The target is glutathione-S-transferase from Hyphomicrobiales.

Target sequence: MSSLYHNPMSSSSRFIRLILHEYDFKPNMIEEFPWEKRRNFLEINPAGTLPVYVDDDNNIFCGSTVISEYINETQIDIKNNKNFLPSNSLQKAEIRRLVEWFLQKMEQDVTYPLLNERVYKLQMKVEQGGGSPDSTILRIARNNMQQHIKYMTWLIKSRSWIAGNHISYADFAAAASISTLDYIAEINWDSISVIKEWYQSIKSRPSFRPLLSERIRGLLPVSHYANLDF

Starting minibinder sequence: SKQLEQALDIIRARVPGAEKYEPLFEEIAKLIDNDDDELTDEEEDEVADKLGSAPGSSGDMLVAAFFAALNEISNNS

Predicted complex (target, then binder):
Amino acid sequence: MSSLYHNPMSSSSRFIRLILHEYDFKPNMIEEFPWEKRRNFLEINPAGTLPVYVDDDNNIFCGSTVISEYINETQIDIKNNKNFLPSNSLQKAEIRRLVEWFLQKMEQDVTYPLLNERVYKLQMKVEQGGGSPDSTILRIARNNMQQHIKYMTWLIKSRSWIAGNHISYADFAAAASISTLDYIAEINWDSISVIKEWYQSIKSRPSFRPLLSERIRGLLPVSHYANLDF
Amino acid sequence: SKQLEQALDIIRARVPGAEKYEPLFEEIAKLIDNDDDELTDEEEDEVADKLGSAPGSSGDMLVAAFFAALNEISNNS
């Protein structure tokens, strides 16, 4: 039985969950809270980071890049010929750059600050860093988000998909990040119709359904979160 | 615009080999020839379109650098 260590509001975790679901993988889902520093988790991944995939042979893959590249290398010839990281070197490089952009650059500038202040700190003890949201951190992250939204708008308008004329890992990475922000009502959809249409197309995929049905204890999503025609 | 000049200066300082794109930067500066402090959303798209016209992966990197520069400018204001 394969397993995925993840956090429901982690963008990199959601990225891997989308990819696994696209390939019809059904791992045992294990929620992890990195600030708890569980000994059993640190034995699997001493860096203490998410996600971590453990396959049926007990091989351990730490980090979203490692997991996604392994899946691509082992699943490219699977039924339906799904290929979200094509072999053309320049196309592949641009997809990888944009995956890193959304899961690292946008994560640092926007997604993690907002989620940490509004979700994680409420789940933490004080000695772990818990407490009330810091309004300065939220303001900076929301300002940063405006520029990331403009870049995304340009990418989609000029290419149709984030990294080109076909759906790729870059789209799943961007959608994973957007889905966490949407859950906590940080996205103003009225002003970003280009992104909204793109997101609706990805949100309607069967692979997205588990993310939309999942609820965080003590934190209701925005009312339209699971609505495909919002 | 002042924001455009700041963004292009950041690109010049941060992107290795940026000097080979100086004719493109000059073309962009002529395209957005106004005295406004900030770019409009429409002007940002025009700048991005021009930067993205550079061949191959160079265009992709110039556009990313432009939006990163705009983000940096916004954080310092």
């Amino acid at each position: 039985m394969s397993s995925l260590y993840h956090n429901p509001m982690s963008s990199s975790s959601r990225f891997i969950r989308l990819i696994l679901h696209e390939y019809d993988f059904k791992p045992n889902m294990i929620e992890e809270f990195p600030w708890e520093k569980r000994r059993n988790f640190l034995e699997i991944n001493p860096a203490g980071t998410l996600p971590v995939y453990v396959d049926d042979d007990n091989n351990i893959f730490c980090g979203s890049t490692v997991i996604s590249e392994y899946i691509n290398e082992t699943q490219i010839d699977i039924k339906n010929n799904k290929n979200f990281l094509p072999s053309n070197s320049l196309q592949k490089a641009e997809i990888r750059r944009l995956v890193e952009w959304f899961l690292q650059k946008m994560e640092q500038d926007v997604t993690y600050p907002l989620l940490n202040e509004r979700v994680y700190k409420l789940q933490m003890k004080v000695e772990q860093g818990g407490g009330s949201p810091d309004s300065t951190i939220l303001r900076i992250a929301r300002n940063n988000m405006q520029q990331h939204i403009k870049y995304m708008t340009w990418l989609i308008k000029s290419r149709s998909w984030i990294a080109g004329n076909h759906i790729s890992y870059a789209d799943f990475a961007a959608a994973a990040s957007i889905s966490t922000l949407d859950y906590i009502a940080e996205i103003n959809w009225d002003s970003i119709s280009v992104i909204k249409e793109w997101y609706q197309s990805i949100k309607s995929r069967p692979s997205f359904r588990p993310l939309l049905s999942e609820r965080i204890r003590g934190l209701l999503p925005v009312s339209h979160y699971a609505n495909l025609d919002f | 615009s002042k924001q455009l000049e700041q963004a292009l200066d950041i690109i010049r300082a941060r992107v290795p080999g940026a000097e080979k794109y100086e004719p493109l930067f000059e073309e962009i500066a002529k395209l957005i020839d106004n005295d406004d402090d900030e770019l409009t959303d429409e002007e940002e798209d025009e700048v991005a379109d021009k930067l993205g016209s550079a061949p191959g992966s160079s265009g992709d990197m110039l556009v990313a650098a432009f939006f990163a520069a705009l983000n940096e400018i916004s954080n310092n204001s």

All structures and binding effects described here are computed predictions, not measurements.

Problem: The starting design is the first template, the best design so far, from which each variant is made and against which it is judged. In binder helix 4, A64 rests against target W101 and S74 hydrogen-bonds to target N143. What does A64S/S74T do?

Solution: Predicted affinity falls, and the template is kept. The variant cannot be placed reliably on the target. A polar hydroxyl may be unwelcome beside the W101 ring, but the two mutations' effects cannot be separated.

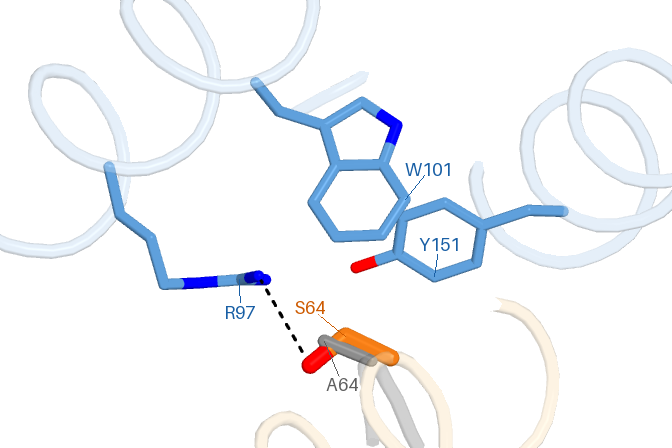
A64S near target R97, W101 and Y151, with the old side chain gray, the new one orange and target residues blue. The close-ups each come from a single predicted structure, whose polar contacts are dashed; the text goes by what most predictions agree on, which may be fewer bonds.

Problem: Binder A64 touches target W101, while N71, also in helix 4, hydrogen-bonds to target D109 and lies against N144 and Q147. How does A64Y/N71H fare?

Solution: The pair is predicted to be neutral and is not adopted. Y64 meets target W101 and Y151 and hydrogen-bonds to Q147, while H71 bonds to the backbone of target N143. Elsewhere, binder D60 gains a salt bridge to target R97 and binder D41 loses one to target K150, so gains and losses may cancel.

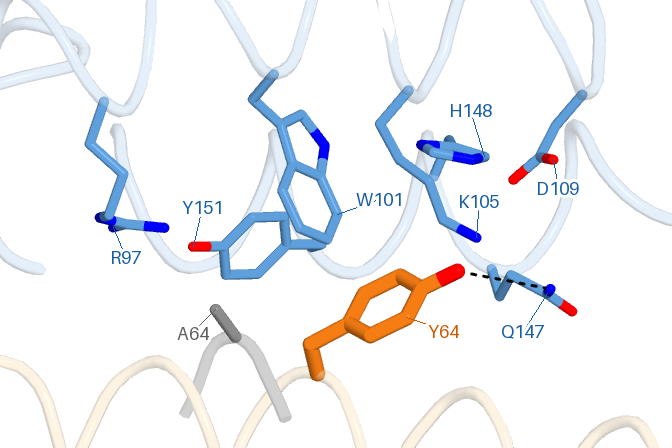
A64Y with nearby target residues, including W101, Q147 and Y151.

Problem: A48, in binder helix 3, sits against target W154, and binder N71 contacts target D109, N144 and Q147. What follows from A48L/N71Y?

Solution: This variant is predicted to bind more weakly, so the template stands. No dependable model of the complex emerges. Both side chains grow, which makes crowding plausible at either site.

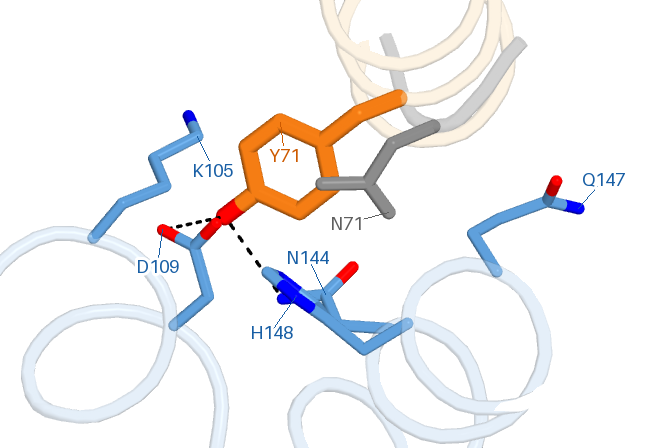
N71Y with target residues including D109, N144 and Q147.

Problem: D49, in binder helix 3, hydrogen-bonds to target W154. What is the effect of D49Y?

Solution: Predicted affinity is lower, and D49 stays. The variant's binding geometry is uncertain, but a bulky tyrosine probably cannot reproduce the short aspartate's hydrogen bond.

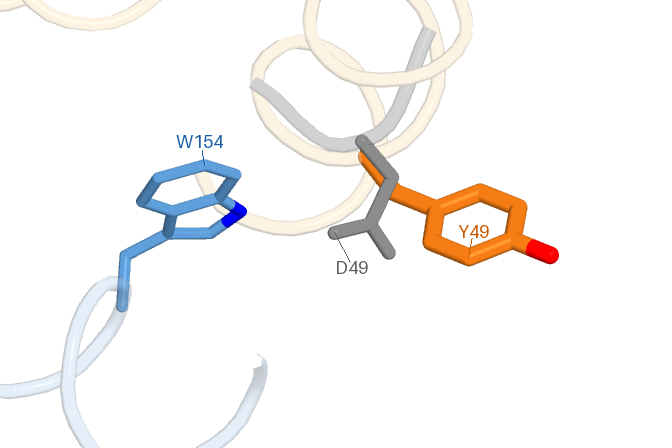
D49Y beside target W154.

Problem: Binder N71 offers its amide to target D109 in a hydrogen bond and leans on N144 and Q147. What happens with N71I?

Solution: Predicted affinity rises sharply, and the variant becomes the template. I71 gives up the hydrogen bond but nestles against target N144, Q147 and H148. Binder L70 now reaches Q147, while binder N75 loses its bond to target N143. Polar residues also have surfaces to pack against, and covering these with isoleucine seems worth more than a hydrogen bond that competes with water.

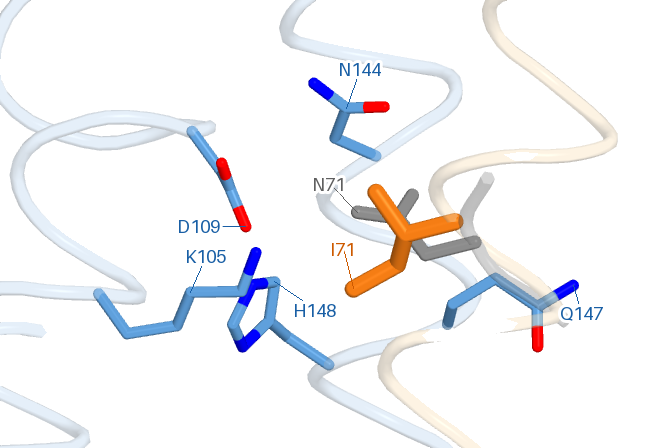
N71I among target K105, D109, N144, Q147 and H148.

Problem: In binder helix 4, D60 forms a salt bridge with target R159 but presses against the like-charged E94. Binder A68 only grazes target W101 and K105. How does D60H/A68E compare with the template?

Solution: It is predicted to diminish binding and is set aside. H60 touches E94 and hydrogen-bonds to R159, E68 lies along K105 without a salt bridge, and binder A64 loses contact with W101. Either larger side chain might be nudging the helix out of place.

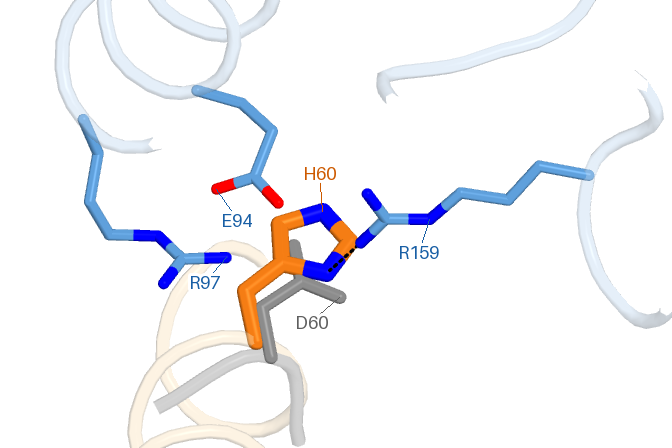
D60H with target E94, R97 and R159.

Problem: F67, in binder helix 4, lies against target K150 and Y151. What does F67E do?

Solution: The mutation is predicted to be deleterious, so F67 remains. E67 still touches Y151, and both it and binder E44 hydrogen-bond to target Q147. However, position 67 no longer covers K150, and binder A64 parts from target W101. The new polar bonds apparently do not repay the lost hydrophobic packing.

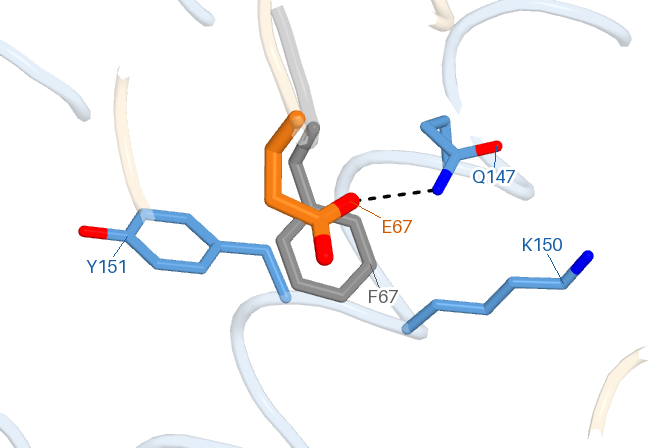
F67E with target Q147, K150 and Y151.

Problem: V47, in binder helix 3, has no lasting contact with the target, and binder S74 now only brushes target N143. What is expected of V47I/S74A?

Solution: Predicted affinity falls, and neither mutation is kept. I47 still makes no consistent contact and A74 still skims N143, so the contacts do not explain the loss.

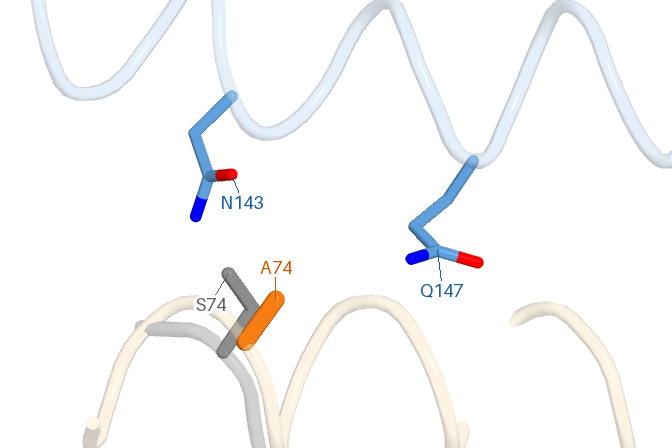
S74A near target N143 and Q147.

Problem: Binder F67 presents its ring to target K150 and Y151. How does F67I fare?

Solution: Predicted affinity is about the same, and the template is unchanged. I67 keeps Y151 and trades K150 for target W101. Given the glutamate result, the site seems to need a hydrophobic side chain, though not necessarily an aromatic one.

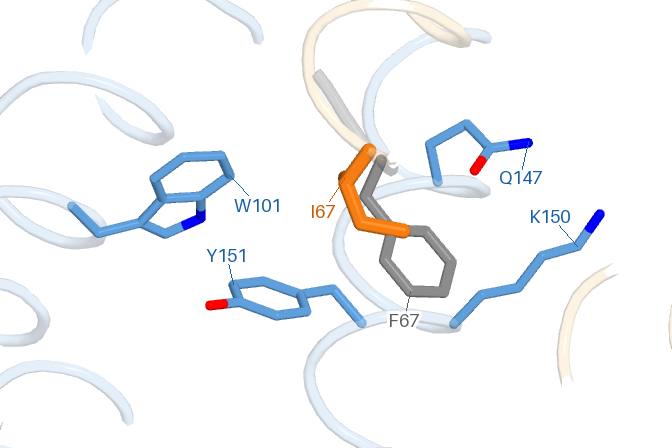
F67I with target W101, Q147, K150 and Y151.

Problem: Binder D60 pairs with target R159 while close to the acidic E94, and binder A68 makes only glancing contact with target W101 and K105. What does D60N/A68D bring?

Solution: The variant is predicted to bind more tightly and becomes the template. N60 hydrogen-bonds to both E94 and R159, and D68 forms a salt bridge with K105, although it lies near the negative target D109. Relief of repulsion at position 60, the new ion pair, or both could account for the gain.

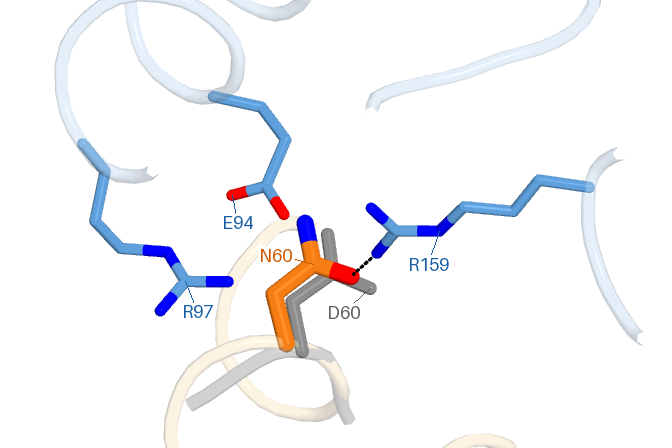
D60N with target E94, R97 and R159.

Problem: D45, in binder helix 3, forms a salt bridge with target K157, while M61, in helix 4, has no regular target partner. What is the effect of D45E/M61L?

Solution: It is predicted to be neutral and is not carried forward. E45 preserves the salt bridge and L61 just reaches target R97. Charge may matter more than length at position 45.

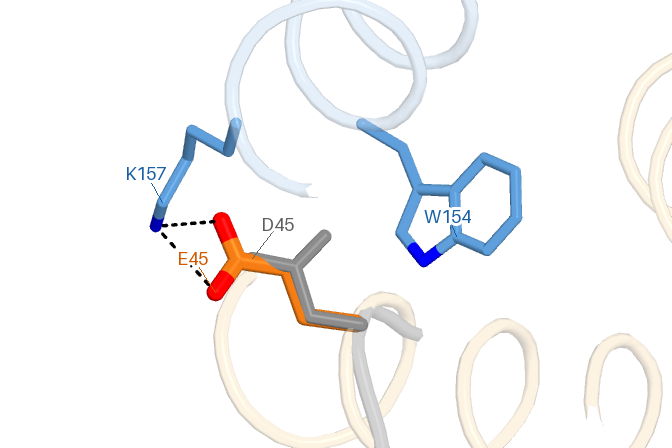
D45E near target W154 and K157.

Problem: The methyl group of binder A48 rests on target W154. What happens with A48I?

Solution: Predicted affinity is far lower, and A48 is retained. I48 still touches W154, but binder D45 loses its salt bridge to target K157 and binder D49 its hydrogen bond to W154. Contacts along helix 4 shift too. The branched side chain probably wedges helix 3 away from its partners.

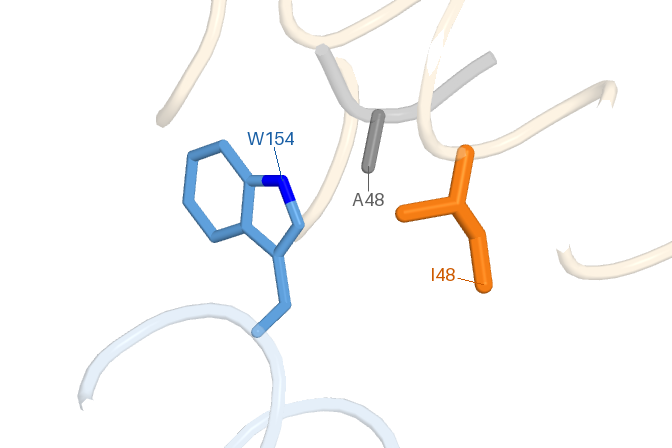
A48I beside target W154.

Problem: Binder N60 hydrogen-bonds to target E94 and R159. How does N60F compare?

Solution: It is predicted to diminish binding greatly, so N60 stays. F60 touches both residues but bonds to neither. A large nonpolar ring likely screens their charges from water without offering a polar partner in return.

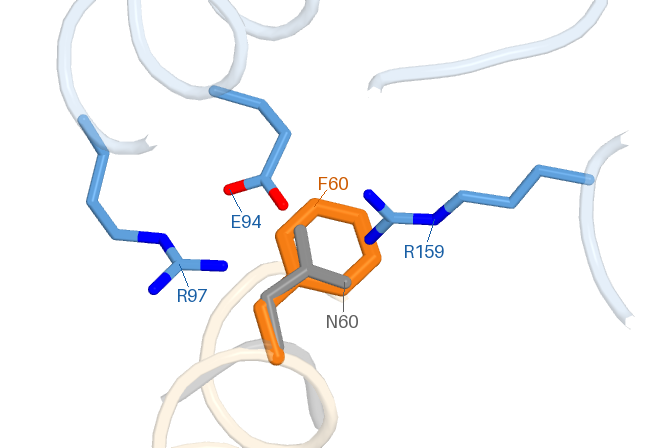
N60F with target E94, R97 and R159.

Problem: Binder A64 is tucked against target W101. What does A64D do?

Solution: Predicted affinity falls steeply, and the template stands. The bound arrangement is too uncertain to read contacts from. Since tyrosine was tolerated here alongside N71H, burying a charge beside an aromatic ring is a likelier cause than size.

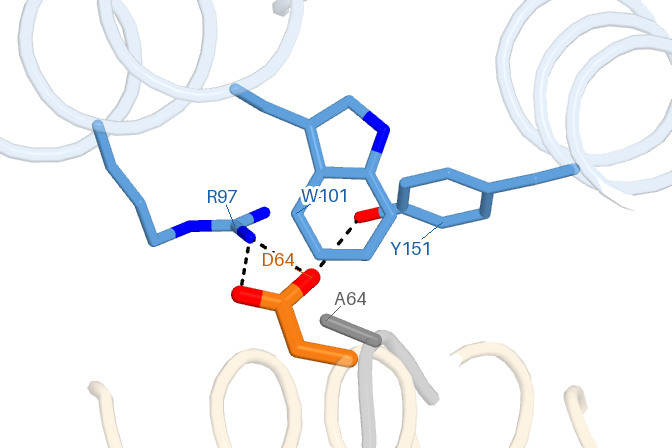
A64D near target R97, W101 and Y151.

Problem: S57, in binder helix 4, makes no persistent target contact, while binder F67 now meets target K150, Y151 and W154. What follows from S57T/F67W?

Solution: The pair is predicted to boost binding and joins the template. T57 lightly touches target L90, and W67 lies against K150 and Y151 but not W154. The broader ring may cover this patch better, though the contacts give no clear explanation and neither mutation is tested alone.

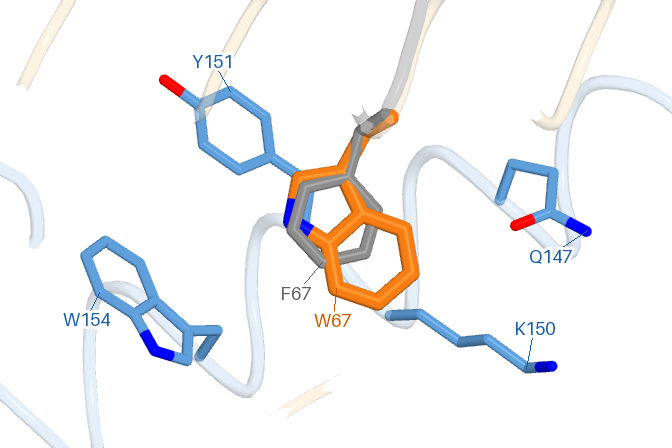
F67W with target Q147, K150, Y151 and W154.

Problem: In this template, binder S74 hydrogen-bonds to target N143. What is the effect of S74N?

Solution: Predicted affinity is essentially unchanged, and S74 is kept. N74 loses the bond and only skims target Q147, which suggests that this hydrogen bond contributes little.

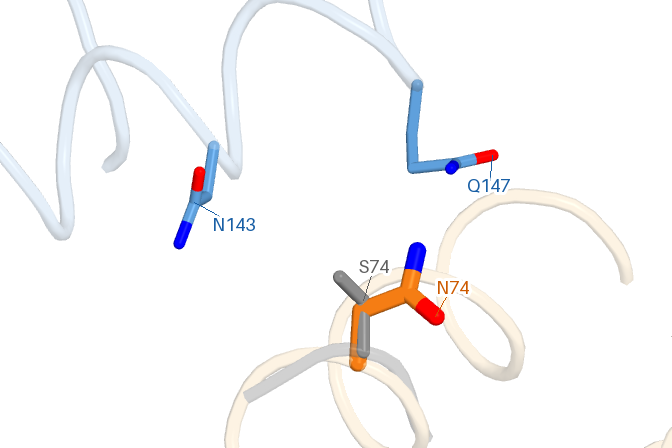
S74N near target N143 and Q147.

Problem: Binder M61 now lies along target R97. How does M61K fare?

Solution: The variant is predicted to bind more weakly and is dropped. K61 finds no stable partner on the target, plausibly because its positive charge is repelled by the arginine that neutral methionine can rest against.

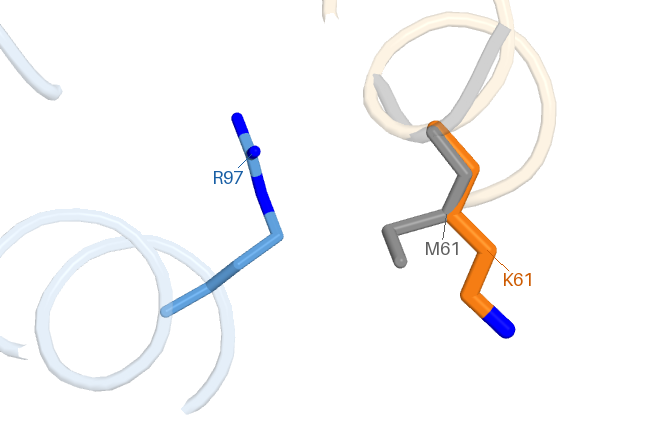
M61K beside target R97.

Problem: Binder D49 hydrogen-bonds to target W154, and binder I71 fits against target N144, Q147 and H148. What does D49L/I71G do?

Solution: It is predicted to be strongly deleterious, so the template is kept. L49 has no lasting target contact, and G71 makes only a backbone hydrogen bond to target N143. Although binder N60 and W67 gain contact with W154, binder E44, D45 and A48 lose interactions with target K150, K157 and W154, respectively. Both mutations may contribute, as leucine cannot replace the hydrogen bond and glycine removes packing and tends to loosen helices.

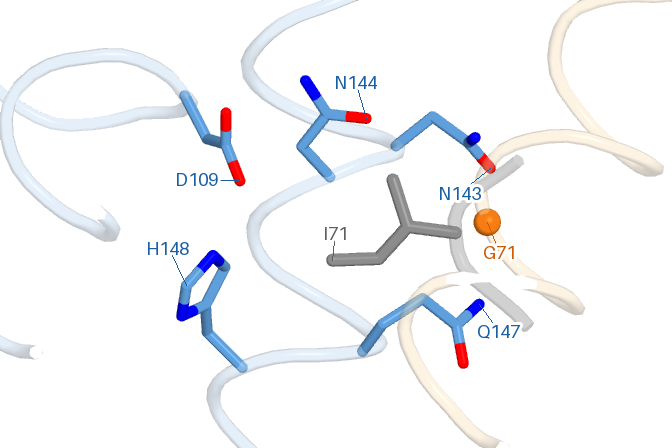
I71G among target D109, N143, N144, Q147 and H148.

The best design overall carries S57T/D60N/F67W/A68D/N71I and is predicted to bind far more tightly than the starting design.

Final sequence: SKQLEQALDIIRARVPGAEKYEPLFEEIAKLIDNDDDELTDEEEDEVADKLGSAPGTSGNMLVAAFWDALIEISNNS

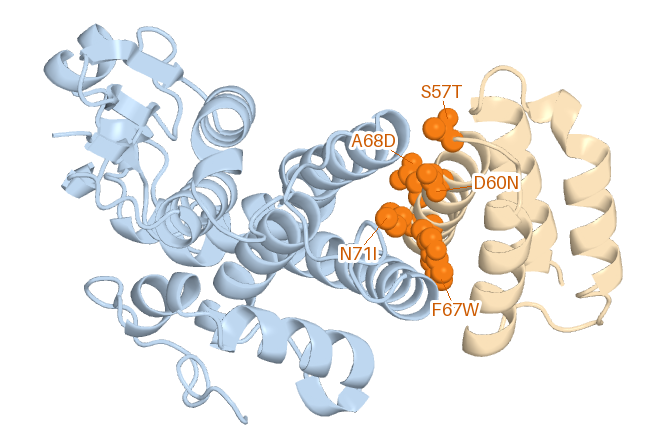
The final complex, with the target pale blue, the binder pale orange and side chains that differ from the start as orange spheres.

Against this target, the predictions favor a hydrophobic face on binder helix 4. Isoleucine at 71, against target N144, Q147 and H148, is the clearest single gain. Position 67 suits a sizable hydrophobic residue against target Y151, with binder V63 and A64 covering the aromatic patch of target W101, Y151 and W154. Nearby, they favor a neutral amide at 60 between target E94 and R159, together with aspartate at 68 facing target K105. Those two mutations are supported only as a pair, as are S57T and F67W.

On binder helix 3, the predictions favor a small alanine at 48 and a hydrogen-bonding aspartate at 49, both against target W154, while acids at 41, 44 and 45 pair with target K150 and K157. They argue against bulk at 48, large hydrophobic residues at 49 or 60, positive charge at 61, negative charge at 64 or 67, and probably glycine at 71.